# Stepwise Replacements in a Minibinder for a Sigma Factor Region 4 Domain

The target is the RNA polymerase sigma factor 70 region 4 type 2 domain-containing protein from Pseudomonadota.

Target sequence: MPDSTSNPELIGALALHYDDLVAYIRRRFQGSQFAREVVHDVCVQLLEKPPQQPVKLPFAFLRKVSFNKAIDRRRADNSRAALIDYTADVPDWHVHDLDGAASLDFEQQLHALLAIIDSLPARARQVFLLHRIHGMPQKEIATELGISLNMVTQHFSRAMHTIARQWEPARRALATP

Starting binder sequence: MTEEEKKKILGILLVDIYLSLFYPGVGFESIEEIILLKSDDPNILPFIAVVKDSEGNIREFEFLFNEKTKRVAWREIK

Structure prediction before any mutation:
């Protein structure tokens, strides 16, 4: 089997698809310079440590390696704070500021929801948090709390009813099938 | 309630506001999961929202919330 060409074919794919790779990273992460740096790092990485086996789908492979490099580089750059503190219009990201009135309403709704949950009877609150927030199945909750499944169901129903009565957005935001 | 629970509830509220506001024609049926991500900045709450859309498909969104400035950034993960 002629295994002669994995590195030259991969380098050829890099040269042929360079702009496409940069565009791919730019669409998923912000900044044309960041995207170029990511693809450059991929090029350097592959020249220093070529794959030991032939690559069957060079462009798909390059996209995967580039995406993983971008993730690693983003974590190292601590760029999440920069994304939302200094840039109002970031490619591939939606950015929004709550104005003063909307910010106050958001905080009031959050505080109201937290207060309603805190006001639930202790067992109902416990069942709600375990099931809806932590994702524990009701049968496991019954075992963990030492009560019947029917009692878990009643406590969960009571919690959801109380929240729905007192906090209008809750039905959609907290609903589960 | 623990701080993790409060952050997940905050995430649910943010998802409801921003997906409903900016994708009213798409719609989503339910918020399946909020996955809190690690952050070295105490003002930044990063998380992934796993949602089920009206067609039953699972879609994932990355959110960044600045708790100090109240700025939100979000995108769909494909």
């Amino acid at each position: 089997m002629p295994d002669s060409t994995s590195n030259p074919e991969l380098i050829g794919a890099l040269a042929l698809h360079y702009d496409d790779l940069v565009a791919y990273i730019r669409r998923r992460f912000q900044g044309s310079q960041f995207a170029r740096e990511v693809v450059h790092d991929v090029c350097v990485q592959l020249l220093e440590k070529p794959p030991q086996q032939p690559v069957k789908l060079p462009f798909a492979f390059l996209r995967k390696v580039s995406f993983n490099k971008a993730i690693d580089r983003r974590r190292a750059d601590n760029s999440r704070a920069a994304l939302i503190d200094y840039t109002a219009d970031v490619p591939d990201w939606h950015v929004h500021d709550l104005d003063g009135a909307a910010s106050l309403d958001f905080e009031q709704q959050l505080h109201a929801l937290l207060a309603i949950i805190d006001s639930l009877p202790a067992r109902a609150r416990q069942v709600f948090l375990l099931h809806r927030i932590h994702g524990m199945p009701q049968k496991e909750i019954a075992t963990e709390l030492g009560i019947s499944l029917n009692m878990v169901t009643q406590h969960f129903s009571r919690a959801m009813h109380t929240i729905a009565r007192q906090w209008e957005p809750a039905r959609r935001a907290l609903a589960t099938p | 309630m623990t701080e993790e629970e409060k952050k997940k509830i905050l995430g649910i509220l943010l998802v409801d506001i921003y997906l409903s506001l900016f994708y009213p024609g798409v719609g989503f049926e339910s918020i399946e999961e909020i996955i809190l991500l690690k952050s070295d900045d105490p003002n930044i709450l990063p998380f992934i929202a796993v949602v089920k859309d009206s067609e039953g498909n699972i879609r994932e969104f990355e959110f960044l919330f600045n708790e100090k400035t109240k700025r939100v950034a979000w995108r769909e993960i494909k």

The structures and binding effects described here are plausible, but all of them are computed and none has been measured.

1. The first step makes a single replacement in the binder's first helix, Asp16→Leu. It is predicted to improve binding, so Leu16 is carried forward in the new incumbent. In the starting design, Asp16 has no steady contact with the target. Leu16 packs against the target's Trp167, and nearby Leu13 now also reaches the target's Gln109. Binder residues Lys70 and Arg71 lose their packing on the target's Glu107 and Asp97, so the change is not all gain. A likely reason for the improvement is that an apolar side chain suits the broad, greasy surface of a tryptophan better than a charged one does.

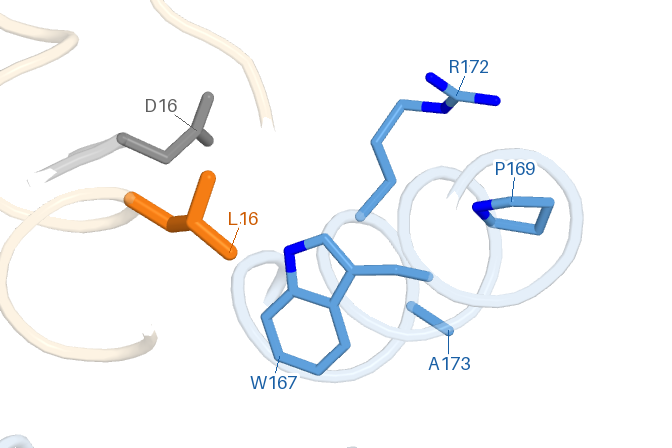
Close-up of Asp16→Leu, with the old side chain in gray, the new one in orange and target residues including Trp167 and Arg172 in blue. Throughout, dashed lines are the polar contacts of just the one model drawn; the discussion ignores those that don't recur across predictions.

2. Next come two replacements at opposite ends of the binder: Glu5→Gln in the first helix and Ile77→Tyr in the C-terminal loop. Together they are predicted to impair binding, and the incumbent stays. Gln5 does what Glu5 did, packing on the target's Ile133 and His134 and hydrogen-bonding to His134. Residue 77 has no steady contact in either form. The binder as a whole shifts, however, and its Trp74 loses a hydrogen bond to the target's His96, while Ile48 no longer packs on Ile71. The contacts at the two replaced positions do not explain the result, and the step cannot say which replacement matters more.

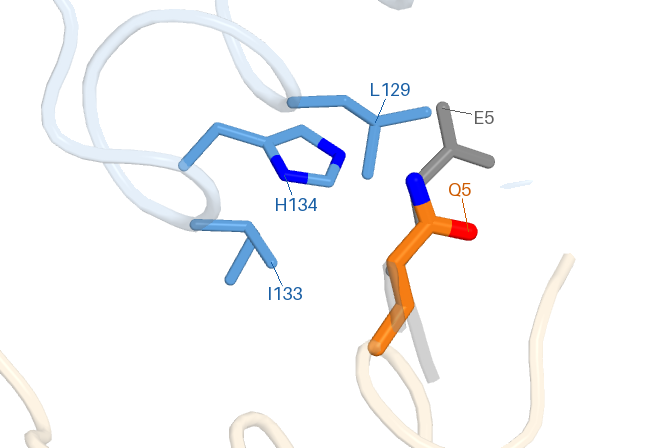
Close-up of Glu5→Gln beside the target's Leu129, Ile133 and His134.

3. This step tests one loop residue of the binder, Phe28→Tyr. The replacement is predicted to be deleterious, and Phe28 remains. In the incumbent, Phe28 packs on the target's Phe128, Met160 and Ile163. Tyr28 keeps Met160 and Ile163 but loses Phe128, although its backbone gains a hydrogen bond to the target's Arg132. The two side chains differ only by a hydroxyl group, so the probable cause is that this added polarity fits poorly in a largely hydrophobic pocket.

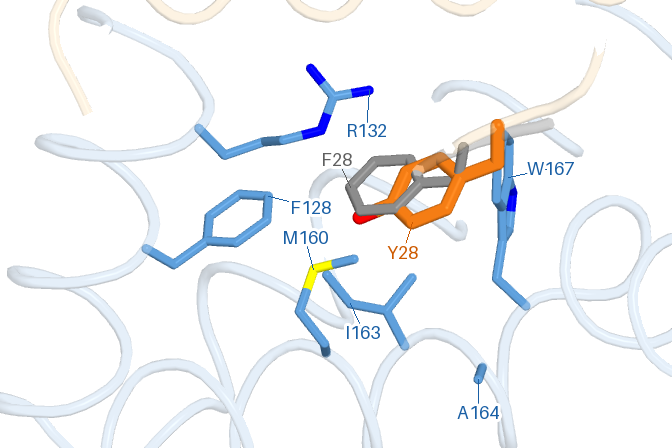
Close-up of Phe28→Tyr among target residues including Phe128, Arg132, Met160 and Ile163.

4. Position 28 changes again, this time with a helix residue: Ile17→Leu and Phe28→Ser. The pair is predicted to destabilize the complex, so neither is kept. Leu17 still packs on the target's Phe106 but lets go of Gln109. Ser28 gives up all the packing that Phe28 had on Phe128, Met160 and Ile163, and has only a backbone hydrogen bond to Arg132 in its place. Binder residue Trp74 also loses its hydrogen bond to the target's His96. Serine is too small and polar to replace an aromatic ring here, which may account for part of the loss, but Leu17 could contribute too.

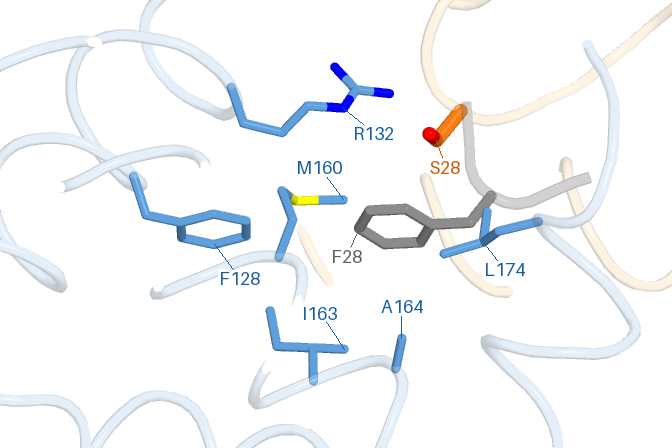
Close-up of Phe28→Ser near target residues including Phe128, Arg132, Met160 and Ile163.

5. Three replacements arrive together: Leu21→Lys in the first helix, and Ala73→Phe and Arg75→Lys in the fourth strand. Computed binding goes up, and all three join the incumbent. The clearest change is at position 73. Ala73 packs only on the target's Trp93, whereas Phe73 covers Ile84, Trp93 and Val95. Lys75 keeps the packing on Trp93 that Arg75 had, and residue 21 has no steady contact before or after. The backbone of Phe28 also gains a hydrogen bond to the target's Arg132. The larger hydrophobic surface of Phe73 is a reasonable explanation, though the step does not isolate it from its partners.

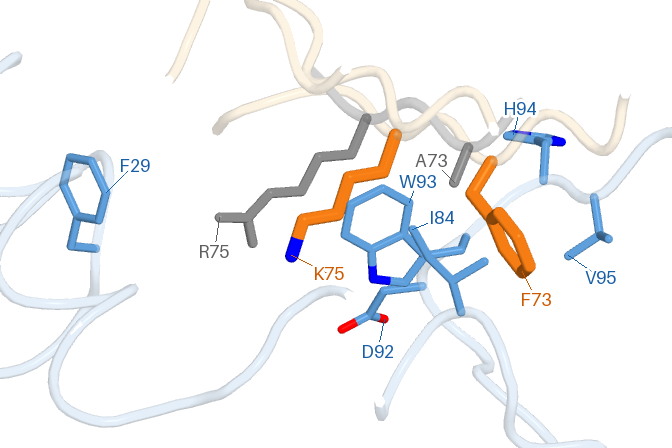
Close-up of Ala73→Phe and Arg75→Lys against target residues including Ile84, Trp93 and Val95.

6. A single replacement follows in the first helix, Ser20→Ala. It is predicted to be neutral, and the incumbent keeps Ser20. Neither side chain has a steady contact with the target, and no contact changes elsewhere. Removing one small hydroxyl group from a position that does not touch the target would be expected to matter little.

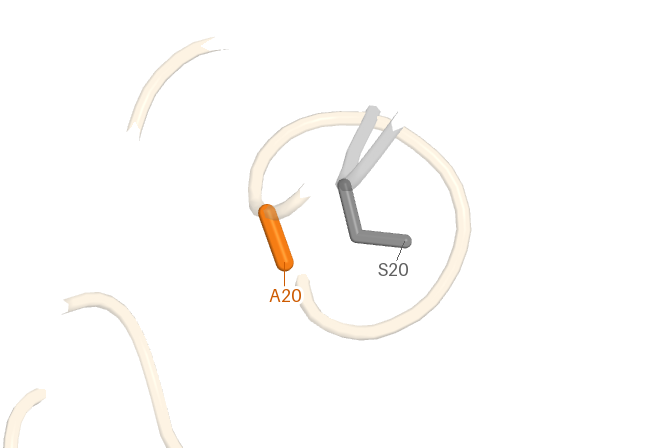
Close-up of Ser20→Ala, where no target residue lies close enough to be drawn.

7. Two strand residues change here: Leu36→Pro in the first strand and Leu64→Lys in the third. The pair is predicted to destabilize the complex severely, and both are dropped. Leu64 packs on the target's Arg80, Ile84 and Trp93, while Lys64 holds on to Trp93 alone. Residue 36 has no steady contact in either form, yet the whole binder shifts on the target. Proline has no backbone NH to offer for strand pairing, so Pro36 may disturb the binder's own sheet. How much of the damage belongs to each replacement is unknown.

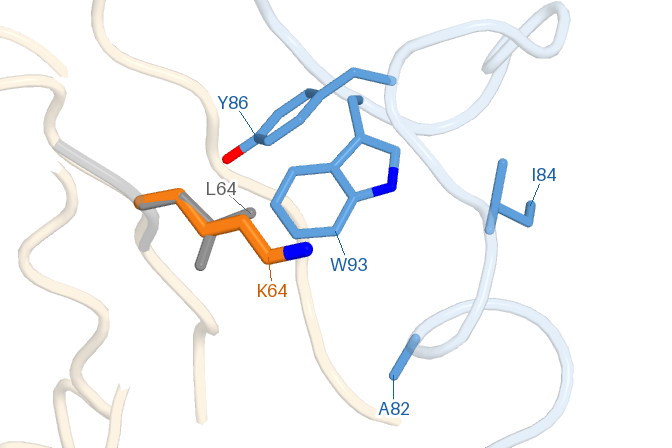
Close-up of Leu64→Lys near the target's Ala82, Ile84, Tyr86 and Trp93, with the old binder laid onto the new pose.

8. Two aromatic residues are exchanged for other aromatics: Phe22→Tyr in the first helix and Phe28→Trp in the loop. Predicted binding is essentially unchanged, and the incumbent stays. Tyr22 keeps the packing on the target's His94 and adds a hydrogen bond to it. Trp28 still packs on Phe128 and keeps its backbone hydrogen bond to Arg132, but it trades Met160 and Ile163 for Leu113 and Trp167. These gains and losses may simply offset one another. Unlike serine, tryptophan is large and aromatic enough to fill much of the same hydrophobic region.

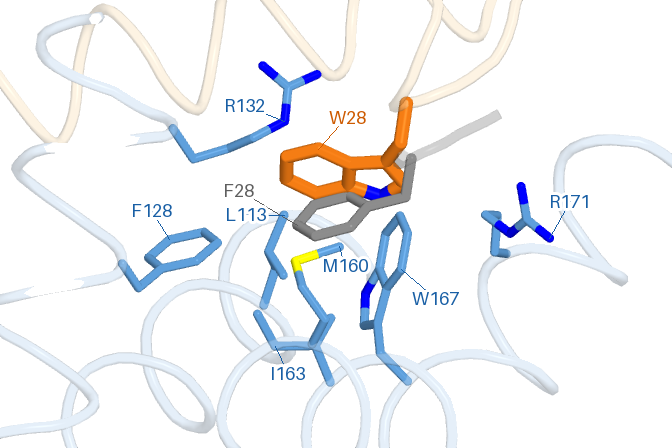
Close-up of Phe28→Trp among target residues including Leu113, Phe128, Met160 and Trp167.

9. This step combines Met1→Gln at the N-terminus, Leu13→Val in the first helix and Val72→Ile in the fourth strand. The trio is predicted to impair binding, and the incumbent is unchanged. Gln1 hydrogen-bonds to the backbone of the target's Leu114 and still packs on Ile117, but it loses Leu129. Val13 keeps Phe106 and Leu110 and loses Gln109 and Trp167. Ile72 preserves the backbone pairing with His96 and adds packing on Leu98. The shorter Val13 probably reaches less of the target's surface, but the three effects cannot be separated.

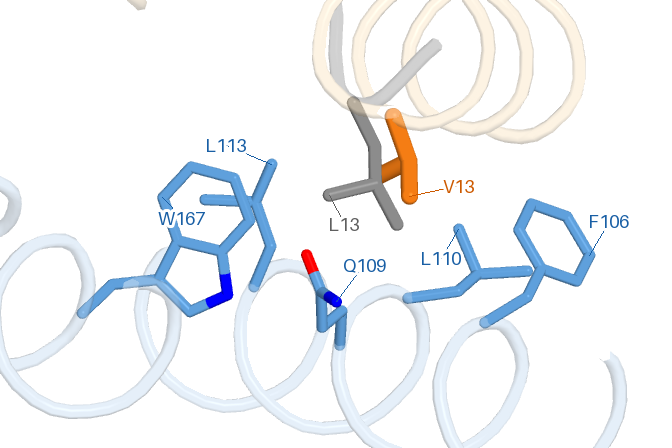
Close-up of Leu13→Val near target residues including Phe106, Gln109, Leu110 and Trp167.

10. The replacements are now Ile31→Glu in a loop and Lys75→Leu in the fourth strand. The pair is predicted to be beneficial, and Glu31 and Leu75 enter the incumbent. Lys75 packs on the target's Trp93, and Leu75 packs on both Asp92 and Trp93. Ile31 loses its backbone hydrogen bond to Arg132, and Glu31 has no steady contact of its own. Its neighbor Glu32 takes over that backbone hydrogen bond and adds a salt bridge to Arg132. Leucine's apolar side chain may suit Trp93 better than lysine's charged one, but the step does not show how much each replacement contributes.

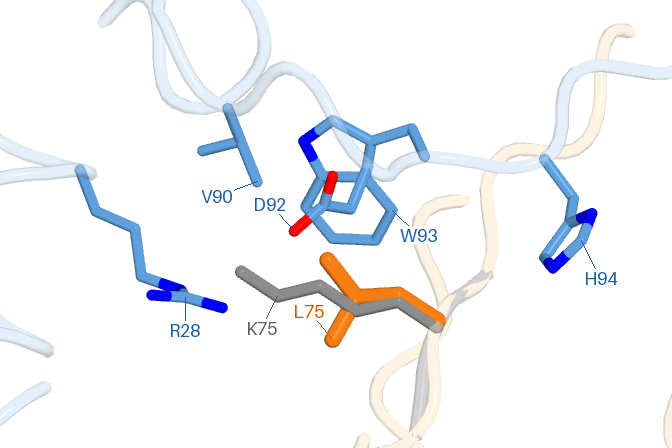
Close-up of Lys75→Leu near target residues including Asp92 and Trp93, with the old binder laid onto the new pose.

11. Three replacements are made at once: Leu16→Ile in the first helix, Ile48→Arg in the second strand and Val72→Ile in the fourth. Computed binding falls sharply, and none is kept. In the incumbent, Leu16 packs on the target's Trp167, Ile48 lightly grazes Tyr24, Ala60, Arg63 and Lys64, and Val72 pairs through its backbone with His96. The prediction for the variant settles on no reliable binding arrangement, so its contacts cannot be read. One possible factor is charge, since Arg48 would bring a positive group toward the target's positive Arg63 and Lys64.

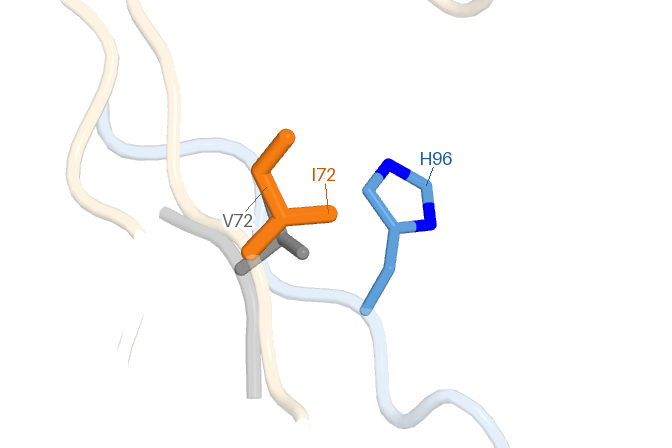
Close-up of Val72→Ile beside the target's His96, with the variant laid onto the earlier design's pose.

12. Position 5 returns, now paired with a strand residue: Glu5→Met and Leu36→Gly. The combination is predicted to be strongly deleterious, and the incumbent stands. Glu5 packs on the target's Leu129, Ile133 and His134 and hydrogen-bonds to His134. Met5 makes only marginal contact with Ile133. Residue 36 has a faint contact with Lys64 in both forms. Nearby, binder residues Met1 and Ile9 both lose their packing on Ile117. Methionine cannot replace the hydrogen bond to His134, a plausible part of the loss, but Gly36 may also contribute.

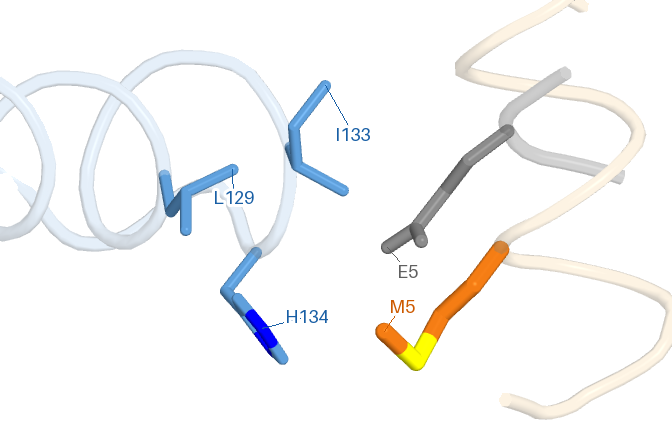
Close-up of Glu5→Met beside the target's Leu129, Ile133 and His134.

13. Both replacements in this step lie in the second strand: Ile44→Pro and Ile48→Val. They are predicted to destabilize the complex by a large margin, and the incumbent remains. Ile44 packs on the target's Tyr86, and Ile48 has only light contacts around Arg63 and Lys64. Once again the variant yields no dependable pose, so there are no new contacts to compare. Valine is a mild change from isoleucine, whereas proline is poorly suited to the middle of a paired strand, which makes Pro44 the likelier cause, though not a proven one.

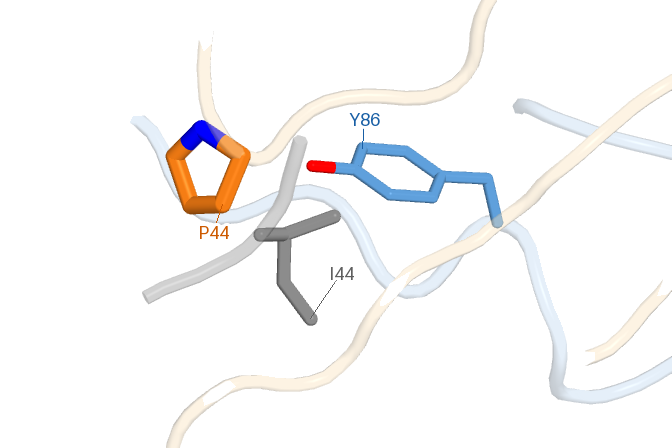
Close-up of Ile44→Pro beside the target's Tyr86, with the variant laid onto the earlier design's pose.

14. Two neighboring loop residues change: Lys38→Arg and Ser39→Asp. The effect is predicted to be neutral, and the incumbent is kept. Arg38 retains the salt bridge to the target's Asp72, the backbone hydrogen bond to Asn68 and the packing there, losing only Ile71. Position 39 changes more: Ser39's hydrogen bonds to Arg75 and Tyr86 disappear, and Asp39 merely skims Leu83. Arginine carries the same positive charge as lysine, which probably helps preserve the contact with Asp72. Why the losses at position 39 cost so little is not clear from the contacts.

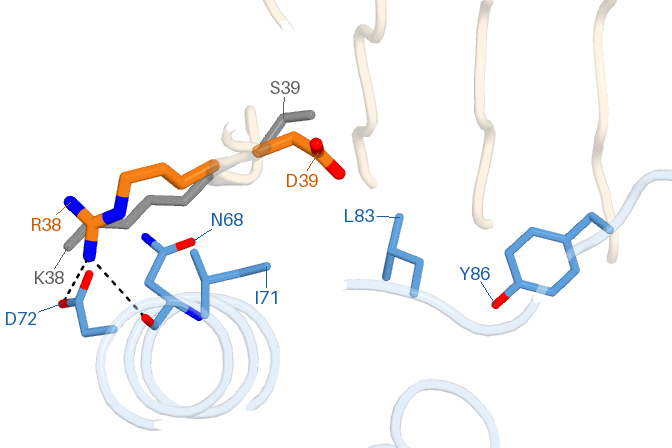
Close-up of Lys38→Arg and Ser39→Asp near target residues including Asn68, Asp72 and Tyr86.

15. Two first-helix residues are replaced together: Leu13→Phe and Leu16→Arg. The pair is predicted to impair binding badly, and both are rejected. Phe13 packs on the same target residues as Leu13: Phe106, Gln109, Leu110 and Trp167. Leu16, by contrast, loses its packing on Trp167 when it becomes Arg16, which sits close to the target's Arg132. Farther away, the salt bridge between the binder's Glu33 and the target's Lys56 is lost. Repulsion between two positive charges may explain much of the drop, although Phe13 is not cleared by this step.

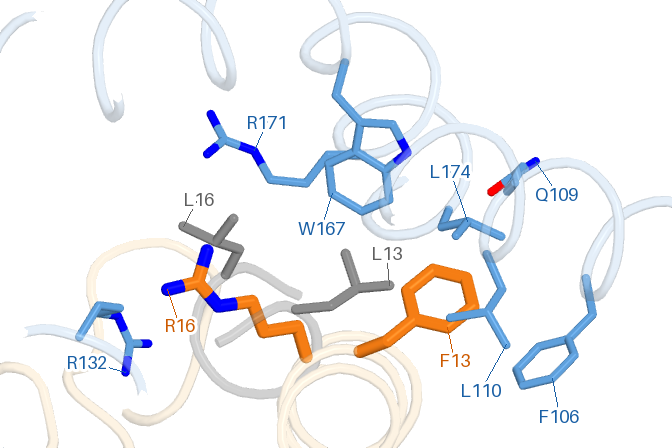
Close-up of Leu13→Phe and Leu16→Arg near target residues including Phe106, Leu110, Arg132 and Trp167.

16. Two more first-helix replacements are made, Lys6→Ala and Ile9→His. Computed binding goes down, and the incumbent holds. Lys6 packs on the target's Leu114, while Ala6 has only a weak contact with Ile133. Ile9 packs on Leu113, Leu114, Ile117 and Ile133, and His9 keeps only Ile133. The binder shifts, and its Met1 moves from Leu114, Ile117 and Leu129 to Ile133 and His134. Histidine is more polar than isoleucine, so it is probably a poorer match for this hydrophobic cluster, but Ala6 may share the blame.

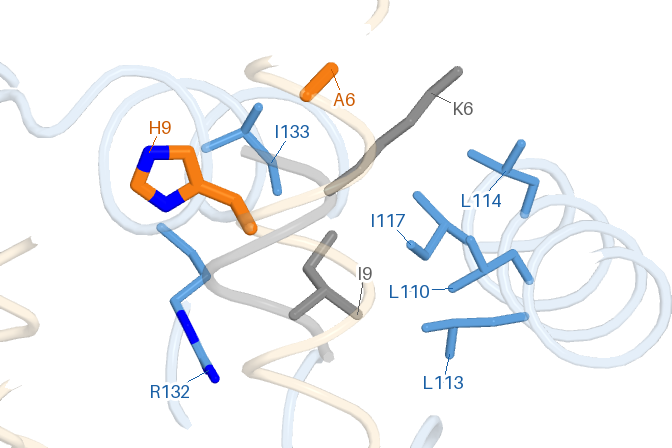
Close-up of Lys6→Ala and Ile9→His near target residues including Leu113, Leu114, Ile117 and Ile133.

The overall best is therefore the incumbent set in step 10. It differs from the starting design by Leu16, Lys21, Glu31, Phe73 and Leu75, and its predicted binding is much better than the start's.

Final binder sequence: MTEEEKKKILGILLVLIYLSKFYPGVGFESEEEIILLKSDDPNILPFIAVVKDSEGNIREFEFLFNEKTKRVFWLEIK

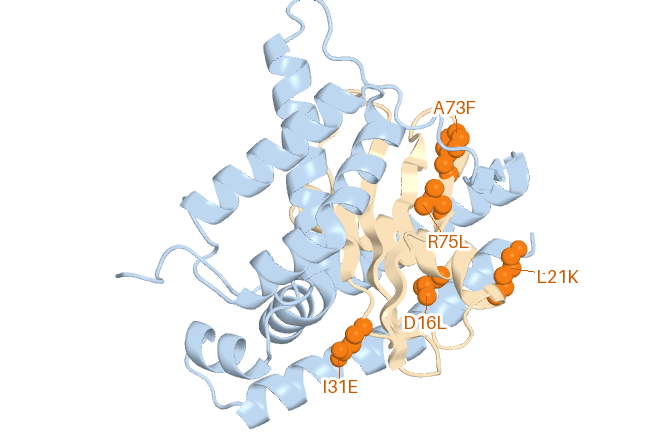
The whole final complex, with the target in pale blue, the binder in pale orange and the side chains that differ from the start as orange spheres.

What does this target want from a binder? The predictions favor a first helix with an apolar face. Ile9, Leu13 and Leu16 meet a hydrophobic surface that includes Leu113, Leu114, Phe106 and Trp167. Leu16 has the firmest support, because its gain over Asp16 was seen alone. Polar or charged side chains at 9 and 16 did poorly, though always with partners. Glu5 is best kept for its contacts with His134.

In the loop, position 28 calls for a large aromatic side chain. Phenylalanine serves well, tryptophan appears tolerable, and tyrosine alone is predicted to be worse. On the fourth strand, Phe73 and Leu75 suit the area around Trp93, although each arrived with other replacements. Leu64 belongs to the same apolar patch and is a risky place for a lysine.

Charge helps where it meets its opposite, as with the binder's Lys38 and the target's Asp72, or Glu32 and Arg132. The predictions advise against placing positive charge near Arg132, and suggest caution near Arg63 and Lys64. They also advise against proline in the binder's strands, since both steps containing one fared very badly. Position 20 seems free to vary between serine and alanine, while the separate effects of Lys21 and Glu31 remain unknown.